Our target was a helix-turn-helix protein from the Terrabacteria group, possibly one domain of a larger chain. The site was mostly helical, a nonpolar patch bordered by polar and charged side chains, and the binder was an antibody Fv.

Target: MNWKEAKKIIASDPEVAQALKENEVEYKIIMQVLNARLEKKMTQKDLAVLANTQQANIARLESGKSNPSVNFLSKVAKGLGKKLEIRFV

Starting heavy and light chains: VH: EVQLVESGGGLVQPGGSLRLSCVASGLTLNAYAMSWVRQAPGKGLEWVSAISGVVGITYYSDSVKGRFTISRDSSMNTLYLQMDSLRVEDTAVYFCAREFRPSPLRPFVPHGDLDYWGQGTLVTVSS VL: QSVVTQPPSVSAAPGQKVTISCSGGSFNIGGSDVSWYQQLPGTAPKLLIYDNNKRPSGIPDRFSGSKSGTSATLDITGLQTGDEADYYCGTYDLSLDGGVFGGGTKLTVL

Co-folded model of the target and the binder:
């Protein structure tokens, strides 16, 4: 599921739509991590091993319960076989 | 107002099947993680299955894996639990529940913070 | 039985404090946040505490939660007869990849 499709579902619920306005960057990060992990057919445990971290940290990232550092996101990106790019638009 | 209304319970013989429904109002069901939780008569709560919001990743307890299937229909705003190969041990009141969502970042992974519950539907599996 | 354990019952007099424990391991309570539920007789459960120690709107502050290591507690102060109910802790188990509830604790107000 791409981010445009995900935003449409999120925006259709008033309570979640308000949360989207406040946290769009976090939702987009979580969606990208989740999609990349699922495309590679990895479990959260598989990604944790490849990112050299604990499974609980991947679970917290994907659930939105953490404020991940840039360093942590970089480790997750490497574990996914991806580059982390940040753009200011 | 958020409401969850379960239906589809009843009496069935071992090996039989039932399909439970949970109709949601006051919320977009696909935007939230949703769970089925059951309670056998005189017993405690047992988590059965969940589906994550948005992407719709499914999760099952070991006791029901391979026999139960969770699904949802966005056009009907309805959550389903297809229960096949039913056993006497599956006898319980089945609740649907929404994962608590003041945290905007939980549409993807279910946790056990269940803030809205239906009143339940009774499933009895007996010869 | 559940991988998360609770005492089967606790009791205290009106106005007193009661503490309900919830014990687990590193893959559940140690690695995930804890919620607490109240179930009055004949009703669906009600969320009391989420994220270890936070209360939803409408839950009075005499209910409080905490977590340390692989254990969690629910404290109820100023105990009232209307607090007689079953209480459950719930969390996510990373090893089982799913939700788990404690076995429940019956609170009696004497």
């Amino acid at each position: 599921m791409n981010w445009k499709e995900a935003k449409k579902i999120i925006a259709s619920d008033p309570e979640v739509a308000q949360a989207l306005k406040e946290n769009e960057v976090e939702y987009k990060i979580i969606m990208q991590v989740l999609n990349a992990r699922l495309e590679k057919k990895m479990t959260q445990k598989d990604l944790a091993v490849l990112a050299n971290t604990q499974q609980a940290n991947i679970a917290r990232l994907e659930s939105g319960k953490s404020n991940p550092s840039v360093n942590f996101l970089s480790k997750v990106a490497k574990g996914l076989g991806k580059k982390l790019e940040i753009r200011f638009v | 107002e958020v409401q969850l209304v379960e239906s589809g319970g009843g009496l069935v013989q071992p090996g039989g099947s039932l399909r439970l429904s949970c109709v949601a109002s006051g919320l977009t069901l696909n935007a939230y993680a949703m769970s089925w939780v059951r309670q056998a008569p005189g017993k405690g709560l047992e988590w059965v299955s969940a589906i994550s919001g948005v992407v719709g990743i499914t999760y099952y307890s070991d006791s029901v894996k391979g026999r139960f299937t969770i699904s949802r229909d966005s056009s009907m705003n309805t959550l389903y639990l297809q229960m096949d190969s039913l056993r006497v041990e599956d006898t319980a009141v089945y609740f649907c529940a929404r994962e608590f969502r003041p945290s905007p970042l939980r549409p993807f992974v279910p946790h056990g913070d269940l803030d809205y519950w239906g009143q339940g539907t009774l499933v009895t599996v007996s010869s | 039985q559940s991988v998360v354990t609770q005492p089967p019952s606790v009791s205290a007099a009106p106005g007193q404090k009661v503490t309900i424990s919830c014990s687990g391991g590193s893959f559940n309570i140690g690695g995930s946040d804890v919620s607490w539920y109240q179930q009055l007789p004949g009703t669906a459960p009600k969320l009391l505490i989420y994220d270890n120690n936070k209360r939803p709107s409408g839950i009075p502050d005499r209910f409080s939660g905490s977590k340390s290591g692989t254990s969690a507690t629910l404290d109820i102060t100023g105990l009232q007869t209307g607090d007689e109910a079953d209480y459950y802790c719930g969390t996510y188990d990373l090893s089982l990849d799913g939700g788990v509830f404690g076995g429940g604790t019956k609170l009696t107000v004497l």

We numbered each chain sequentially, without an antibody numbering scheme. Every structure was predicted, and every binding outcome was computed from those structures rather than measured. Each variant was made from, and compared with, the best design so far, which we called the parent sequence.

## Variant 1

The predicted affinity conferred by heavy Tyr32Glu + Phe108Tyr trailed far behind that of the parent sequence. Heavy Tyr32, in CDR-H1, had hydrogen-bonded to target Asp13 and Glu15, while heavy Phe108, in CDR-H3, lay against target Met31. No reliable pose emerged. An acid facing two acids was a plausible culprit, but we could not separate the changes.

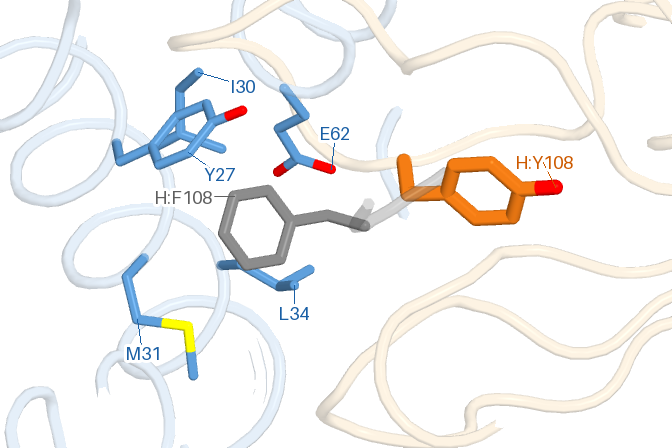
Heavy Phe108Tyr is overlaid on the earlier pose near target Tyr27, Ile30, Met31 and Leu34, with the old side chain gray, the new one orange and target residues blue. Dashes in these pictures mark polar contacts in a single prediction; the description keeps to bonds found in a majority of the models.

## Variant 2

Heavy Val54Ile, when placed in the parent sequence, left predicted binding about where it was. This CDR-H2 valine had touched target Met1, Ala6, Ile9 and Ile10. Isoleucine kept Ala6 and Ile9, and heavy Ala31 picked up target Val16. The extra carbon seemed tolerated without being useful, so we kept valine.

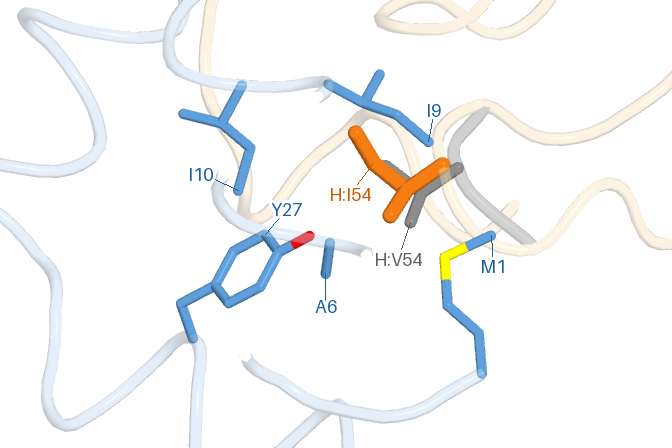
Heavy Val54Ile is shown with target Met1, Ala6, Ile9 and Ile10.

## Variant 3

The heavy Val54Thr variant lost a great deal of predicted affinity and could not be placed with confidence. Threonine has nearly the shape of valine, but with a hydroxyl replacing one methyl. Burying that polar group against target Ala6, Ile9 and Ile10 probably carried a steep cost.

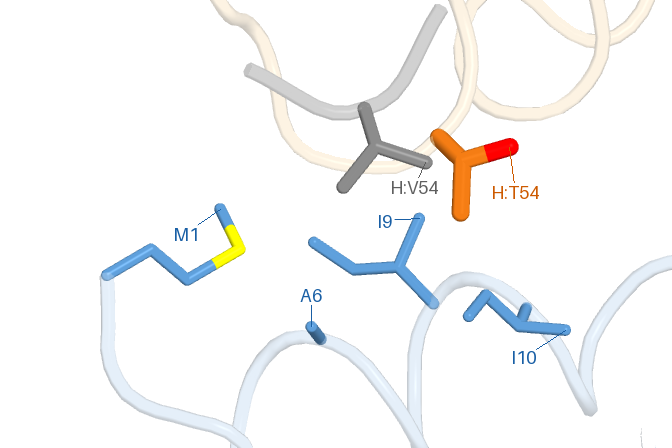
Heavy Val54Thr is shown beside target Met1, Ala6, Ile9 and Ile10.

## Variant 4

Heavy Val54Ala was expected to lower affinity, though less severely than threonine, and its pose was also uncertain. Alanine presumably filled too little of the nonpolar patch. Taken together, these three substitutions suggested a need for a hydrophobic side chain of about valine's size or slightly larger.

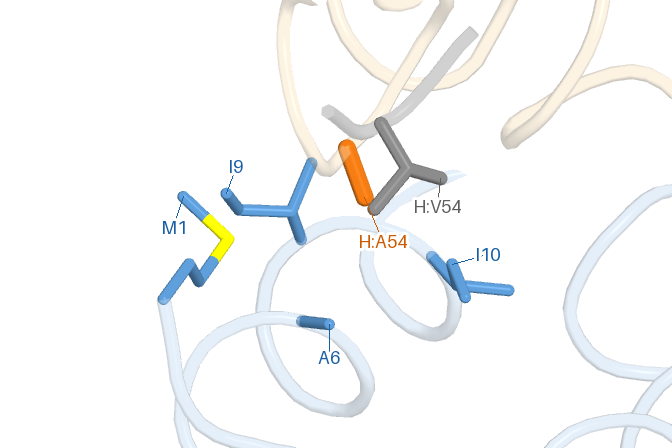
Heavy Val54Ala is shown near target Met1, Ala6, Ile9 and Ile10.

## Variant 5

Our model estimated that light Gly31Phe boosted binding. The CDR-L1 glycine had offered only a backbone hydrogen bond to target Arg60. Phenylalanine gave that up and spread across target Ala56, Ala59 and Arg60. Small alanines leave room for a ring to lie against a helix, which likely explained the gain. We carried this change forward.

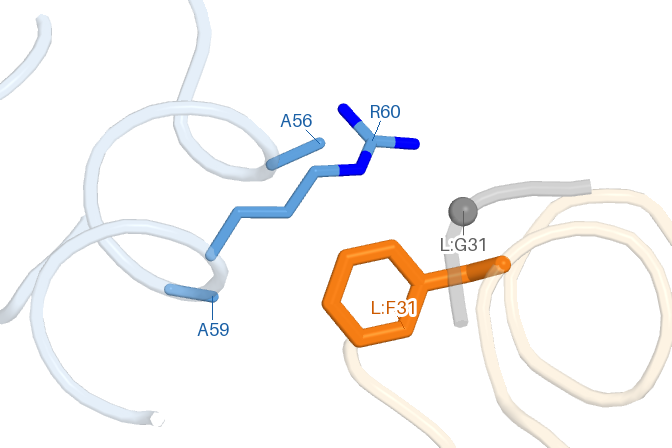
Light Gly31Phe is shown with target Ala56, Ala59 and Arg60.

## Variant 6

The predicted affinity conferred by heavy Arg106Val exceeded that of the parent sequence. This CDR-H3 arginine had pressed against target Lys65, putting two positive charges together. Valine instead nestled against target Tyr27, Ile30 and Ser63. Relief of repulsion and new nonpolar contact probably both helped, and the change joined the parent sequence.

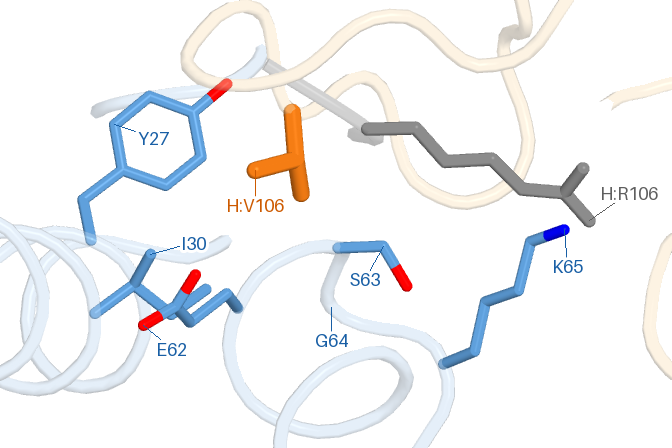
Heavy Arg106Val is shown among target Tyr27, Ile30, Ser63 and Lys65.

## Variant 7

Heavy Val54Pro + Phe108Val, when placed in the parent sequence, shifted predicted binding very unfavorably. Proline still covered valine's patch. Heavy Phe108, however, had by now settled against target Ile10, Tyr27, Ile30 and Met31, whereas its replacement only grazed Arg37, Gln44 and Glu62. The pose moved, and heavy Thr28, Pro107 and Val109 lost contacts. We suspected the missing ring, although proline may have contributed.

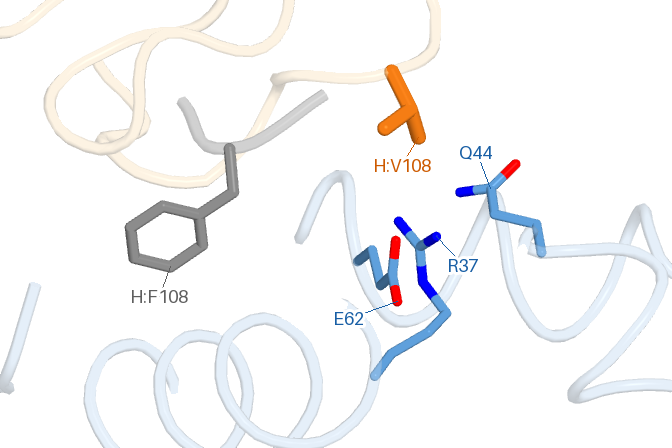
Heavy Phe108Val is shown near target Arg37, Gln44 and Glu62, with the old binder overlaid on the new pose.

## Variant 8

The heavy Thr28Pro + Leu105Pro variant lost much of its predicted affinity and had no dependable pose. Heavy Thr28, in CDR-H1, had hydrogen-bonded to target Ser12 and Asp13, and the backbone of heavy Leu105, in CDR-H3, to target Tyr27. Proline lacks an amide hydrogen and restricts the backbone, so either change could have disrupted those bonds.

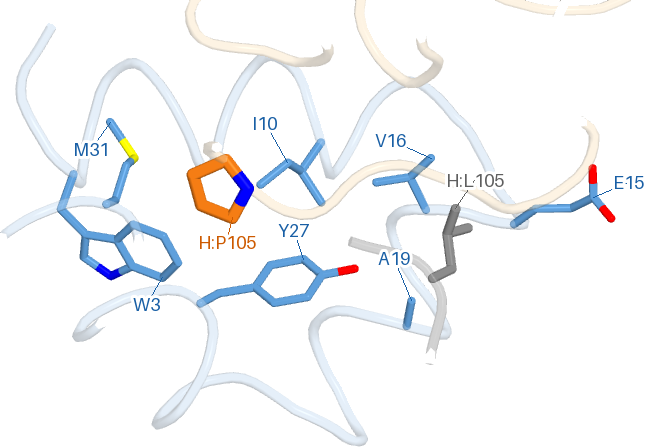
Heavy Leu105Pro is overlaid on the earlier pose near target Glu15, Val16, Ala19 and Tyr27.

## Variant 9

Light Ser32Tyr was expected to lower affinity sharply. The CDR-L1 serine had made no lasting contact, while tyrosine reached target Ala56. Neighboring light Phe31 lost target Ala59 but gained a backbone hydrogen bond to Arg60, and light Asp51 formed a salt bridge with target Lys65. These exchanges did not explain so large a drop.

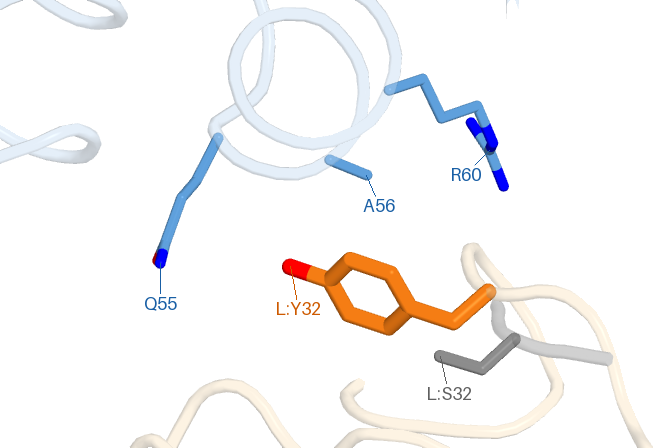
Light Ser32Tyr is shown with target Gln55, Ala56 and Arg60.

## Variant 10

Our model estimated that heavy Phe100Thr greatly diminished binding. The CDR-H3 phenylalanine had rested against target Glu15, and with threonine no trustworthy pose was found. That contact seemed too modest to account for the loss, so the ring may also have supported the loop's shape.

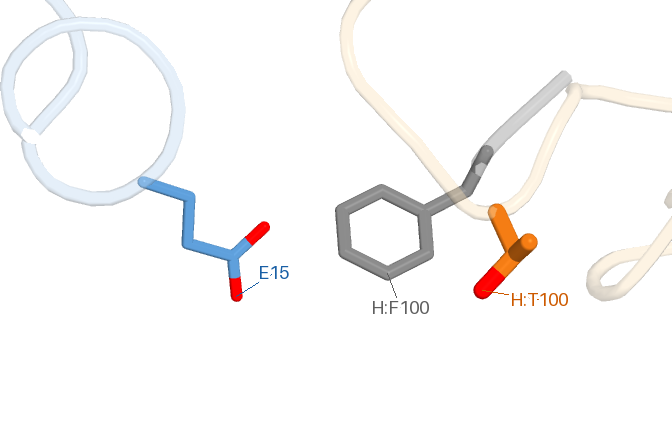
Heavy Phe100Thr is shown beside target Glu15.

## Variant 11

The predicted affinity conferred by heavy Arg98His fell far below that of the parent sequence. Arginine, at the base of CDR-H3, had formed a salt bridge with target Glu15. Histidine, shorter and mostly neutral, made no persistent contact, and the binder adopted a different pose. The cause could have been the lost bridge or lost support for the loop.

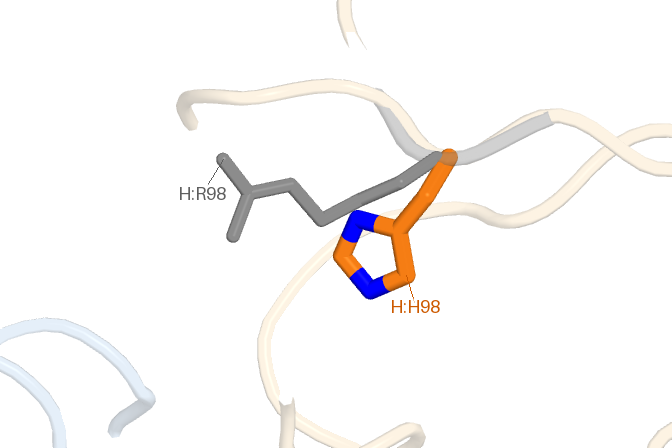
Heavy Arg98His is shown with the old binder overlaid on the new pose and no target residue close enough to draw.

## Variant 12

Heavy Pro107Asp + Val109Thr, when placed in the parent sequence, shifted predicted binding unfavorably. In CDR-H3, proline had lain against target Tyr27, and valine against Glu62 and Ser63. Their polar replacements only brushed the target, and heavy Val106 and Phe108 lost contacts too. Together, the changes appeared to loosen this hydrophobic stretch.

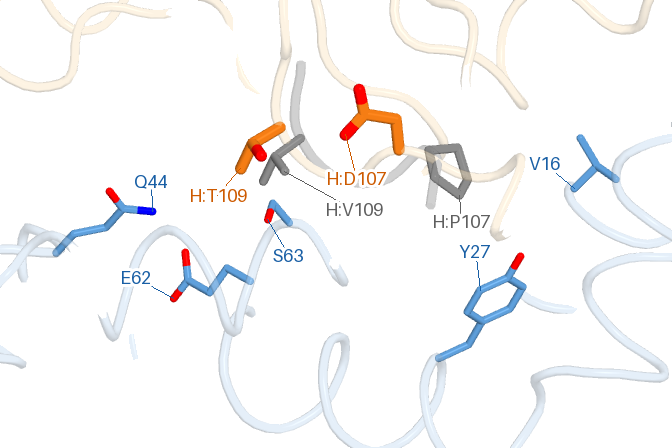
Heavy Pro107Asp + Val109Thr is shown near target Tyr27, Gln44, Glu62 and Ser63.

## Variant 13

The heavy Ala31Val + Phe108His variant suffered a large loss of predicted affinity, leaving its pose unresolved. Heavy Ala31, in CDR-H1, had touched target Val16, where valine might have been crowded. Histidine put a smaller, polar ring where heavy Phe108 had met target Ile10, Tyr27, Ile30 and Met31. Either could have been responsible.

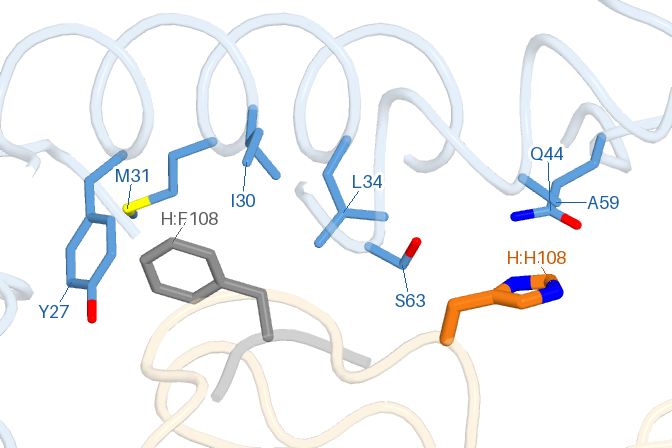
Heavy Phe108His is overlaid on the earlier pose near target Tyr27, Ile30, Met31 and Leu34.

## Variant 14

Heavy Thr28Val + Val55Ile was expected to leave affinity essentially intact. Heavy Val28 lost threonine's hydrogen bonds to target Ser12 but kept its packing and the backbone bond to Asp13. In CDR-H2, heavy Ile55 added target Leu34 to the existing Met31 contact. The effects may have been small or may have cancelled, and we kept neither change.

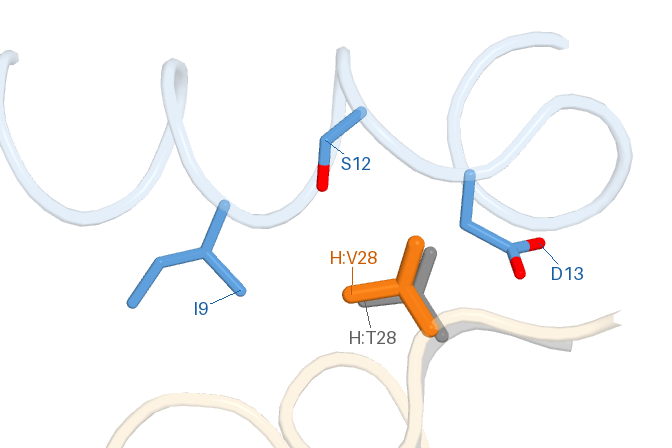
Heavy Thr28Val is shown with target Ile9, Ser12 and Asp13.

## Variant 15

Our model estimated that heavy Val55Leu + Asp113Gln boosted binding. Leucine reached beyond target Met31 to Met1 and Leu34. Heavy Val109 also gained Leu34, while heavy Phe108 lost target Ile10. Heavy position 113, in CDR-H3, made no regular contact before or after. Broader hydrophobic coverage was a plausible explanation, but neither change was tested alone. Both went forward.

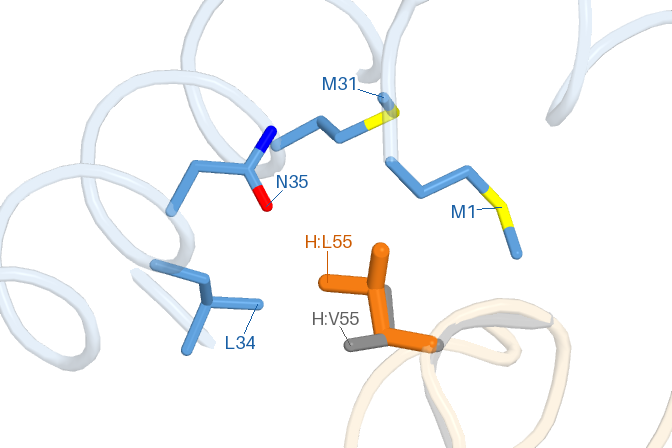
Heavy Val55Leu is shown among target Met1, Met31, Leu34 and Asn35.

## Variant 16

The predicted affinity conferred by heavy Glu99Asp + light Ser32Tyr surpassed that of the parent sequence, and we kept both changes. Heavy position 99, in CDR-H3, had no stable contact in either form, and the tyrosine only skimmed target Ala59. Elsewhere, heavy Arg101 gained a hydrogen bond to the backbone of target Ser63 and leaned against Lys65, while heavy Tyr32 and Arg98 lost their bonds to target Glu15.

We inferred an indirect adjustment of the loop, and saw that the Glu15 salt bridge was dispensable here. The same tyrosine had fared badly alone in an earlier parent sequence, so its effect apparently depended on context.

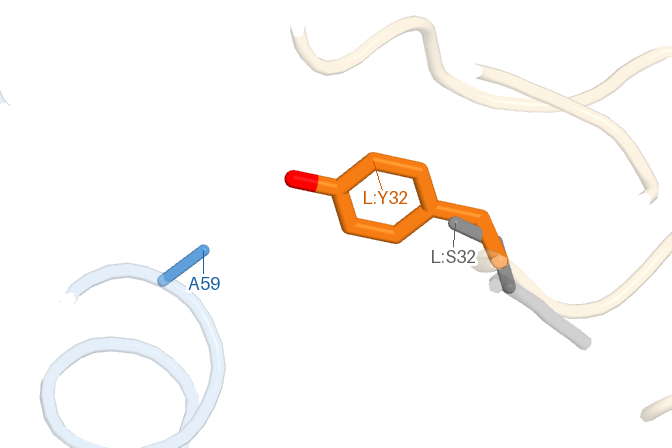
Light Ser32Tyr is shown beside target Ala59.

## Variant 17

Heavy Leu105Ala + light Leu94Arg, when placed in the parent sequence, shifted predicted binding unfavorably. Alanine kept the backbone bond to target Tyr27 but lost leucine's packing against Glu15, Val16 and Ala19. In CDR-L3, arginine still hydrogen-bonded to target Gln55 and touched Ala56, but no longer packed against Gln55. Heavy Arg98 regained its salt bridge, yet the pair's lost packing seemed to matter more.

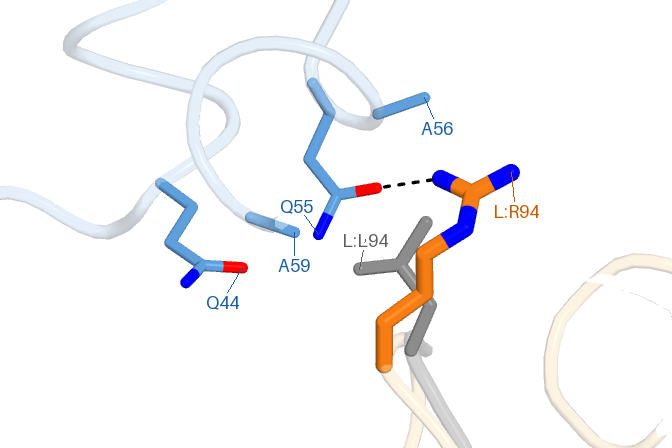
Light Leu94Arg is shown with target Gln44, Gln55, Ala56 and Ala59.

## Variant 18

The heavy Phe108Met variant lost predicted affinity. Methionine retained target Tyr27, Ile30 and Leu34 but gave up Met31. This change isolated the position and suggested that a flexible hydrophobic chain filled the space less well than a broad, nonpolar ring. That also fitted the paired variants carrying tyrosine, valine or histidine here.

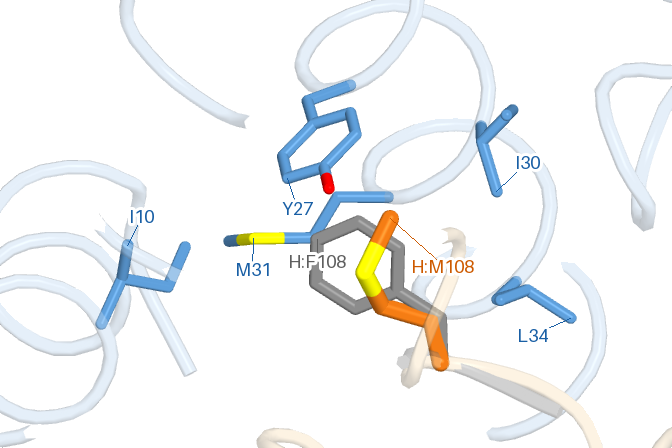
Heavy Phe108Met is shown among target Tyr27, Ile30, Met31 and Leu34.

## The resulting design

The best design was variant 16, carrying heavy Val55Leu + Glu99Asp + Arg106Val + Asp113Gln and light Gly31Phe + Ser32Tyr. Its predicted binding was far better than at the start, and its interface was modelled with confidence.

Final sequences: VH: EVQLVESGGGLVQPGGSLRLSCVASGLTLNAYAMSWVRQAPGKGLEWVSAISGVLGITYYSDSVKGRFTISRDSSMNTLYLQMDSLRVEDTAVYFCARDFRPSPLVPFVPHGQLDYWGQGTLVTVSS VL: QSVVTQPPSVSAAPGQKVTISCSGGSFNIGFYDVSWYQQLPGTAPKLLIYDNNKRPSGIPDRFSGSKSGTSATLDITGLQTGDEADYYCGTYDLSLDGGVFGGGTKLTVL

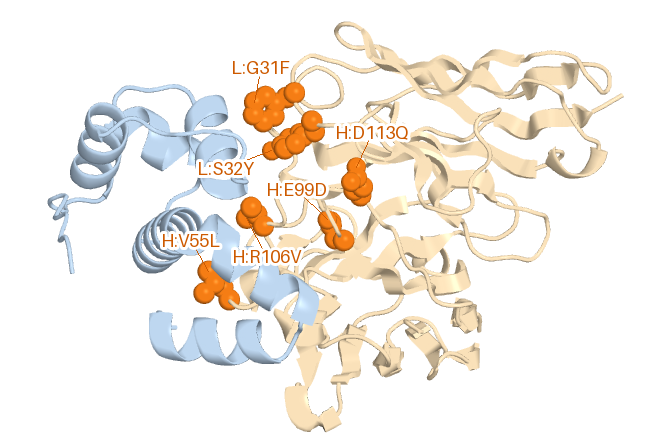
The whole final complex is shown with the target pale blue, the binder pale orange and the side chains that differ from the start as orange spheres.

Overall, the predictions favored nonpolar coverage of the target's helices. Around target Tyr27, Ile30, Met31 and Leu34, that meant phenylalanine at heavy 108 and valine at heavy 106, supported by heavy Pro107, Val109, Ile57 and Leu55. Target Ala6 and Ile9 suited valine or isoleucine at heavy 54, while target Ala56, Ala59 and Arg60 suited phenylalanine at light 31. Leucines at heavy 105 and light 94 added packing at the margins.

Polar contacts framed this core, with heavy Thr28 and Tyr32 at target Ser12 and Asp13, heavy Arg101 at the Ser63 backbone, and light Asp33 opposite target Lys65. The predictions also favored keeping heavy Arg98 and Phe100, possibly for loop support.

They argued against a polar or undersized residue at heavy 54, arginine at heavy 106, and replacing the ring at heavy 108. Less certainly, because the evidence came from paired changes, they disfavored an acid at heavy 32, prolines at heavy 28 and 105, and polar side chains at heavy 107 and 109.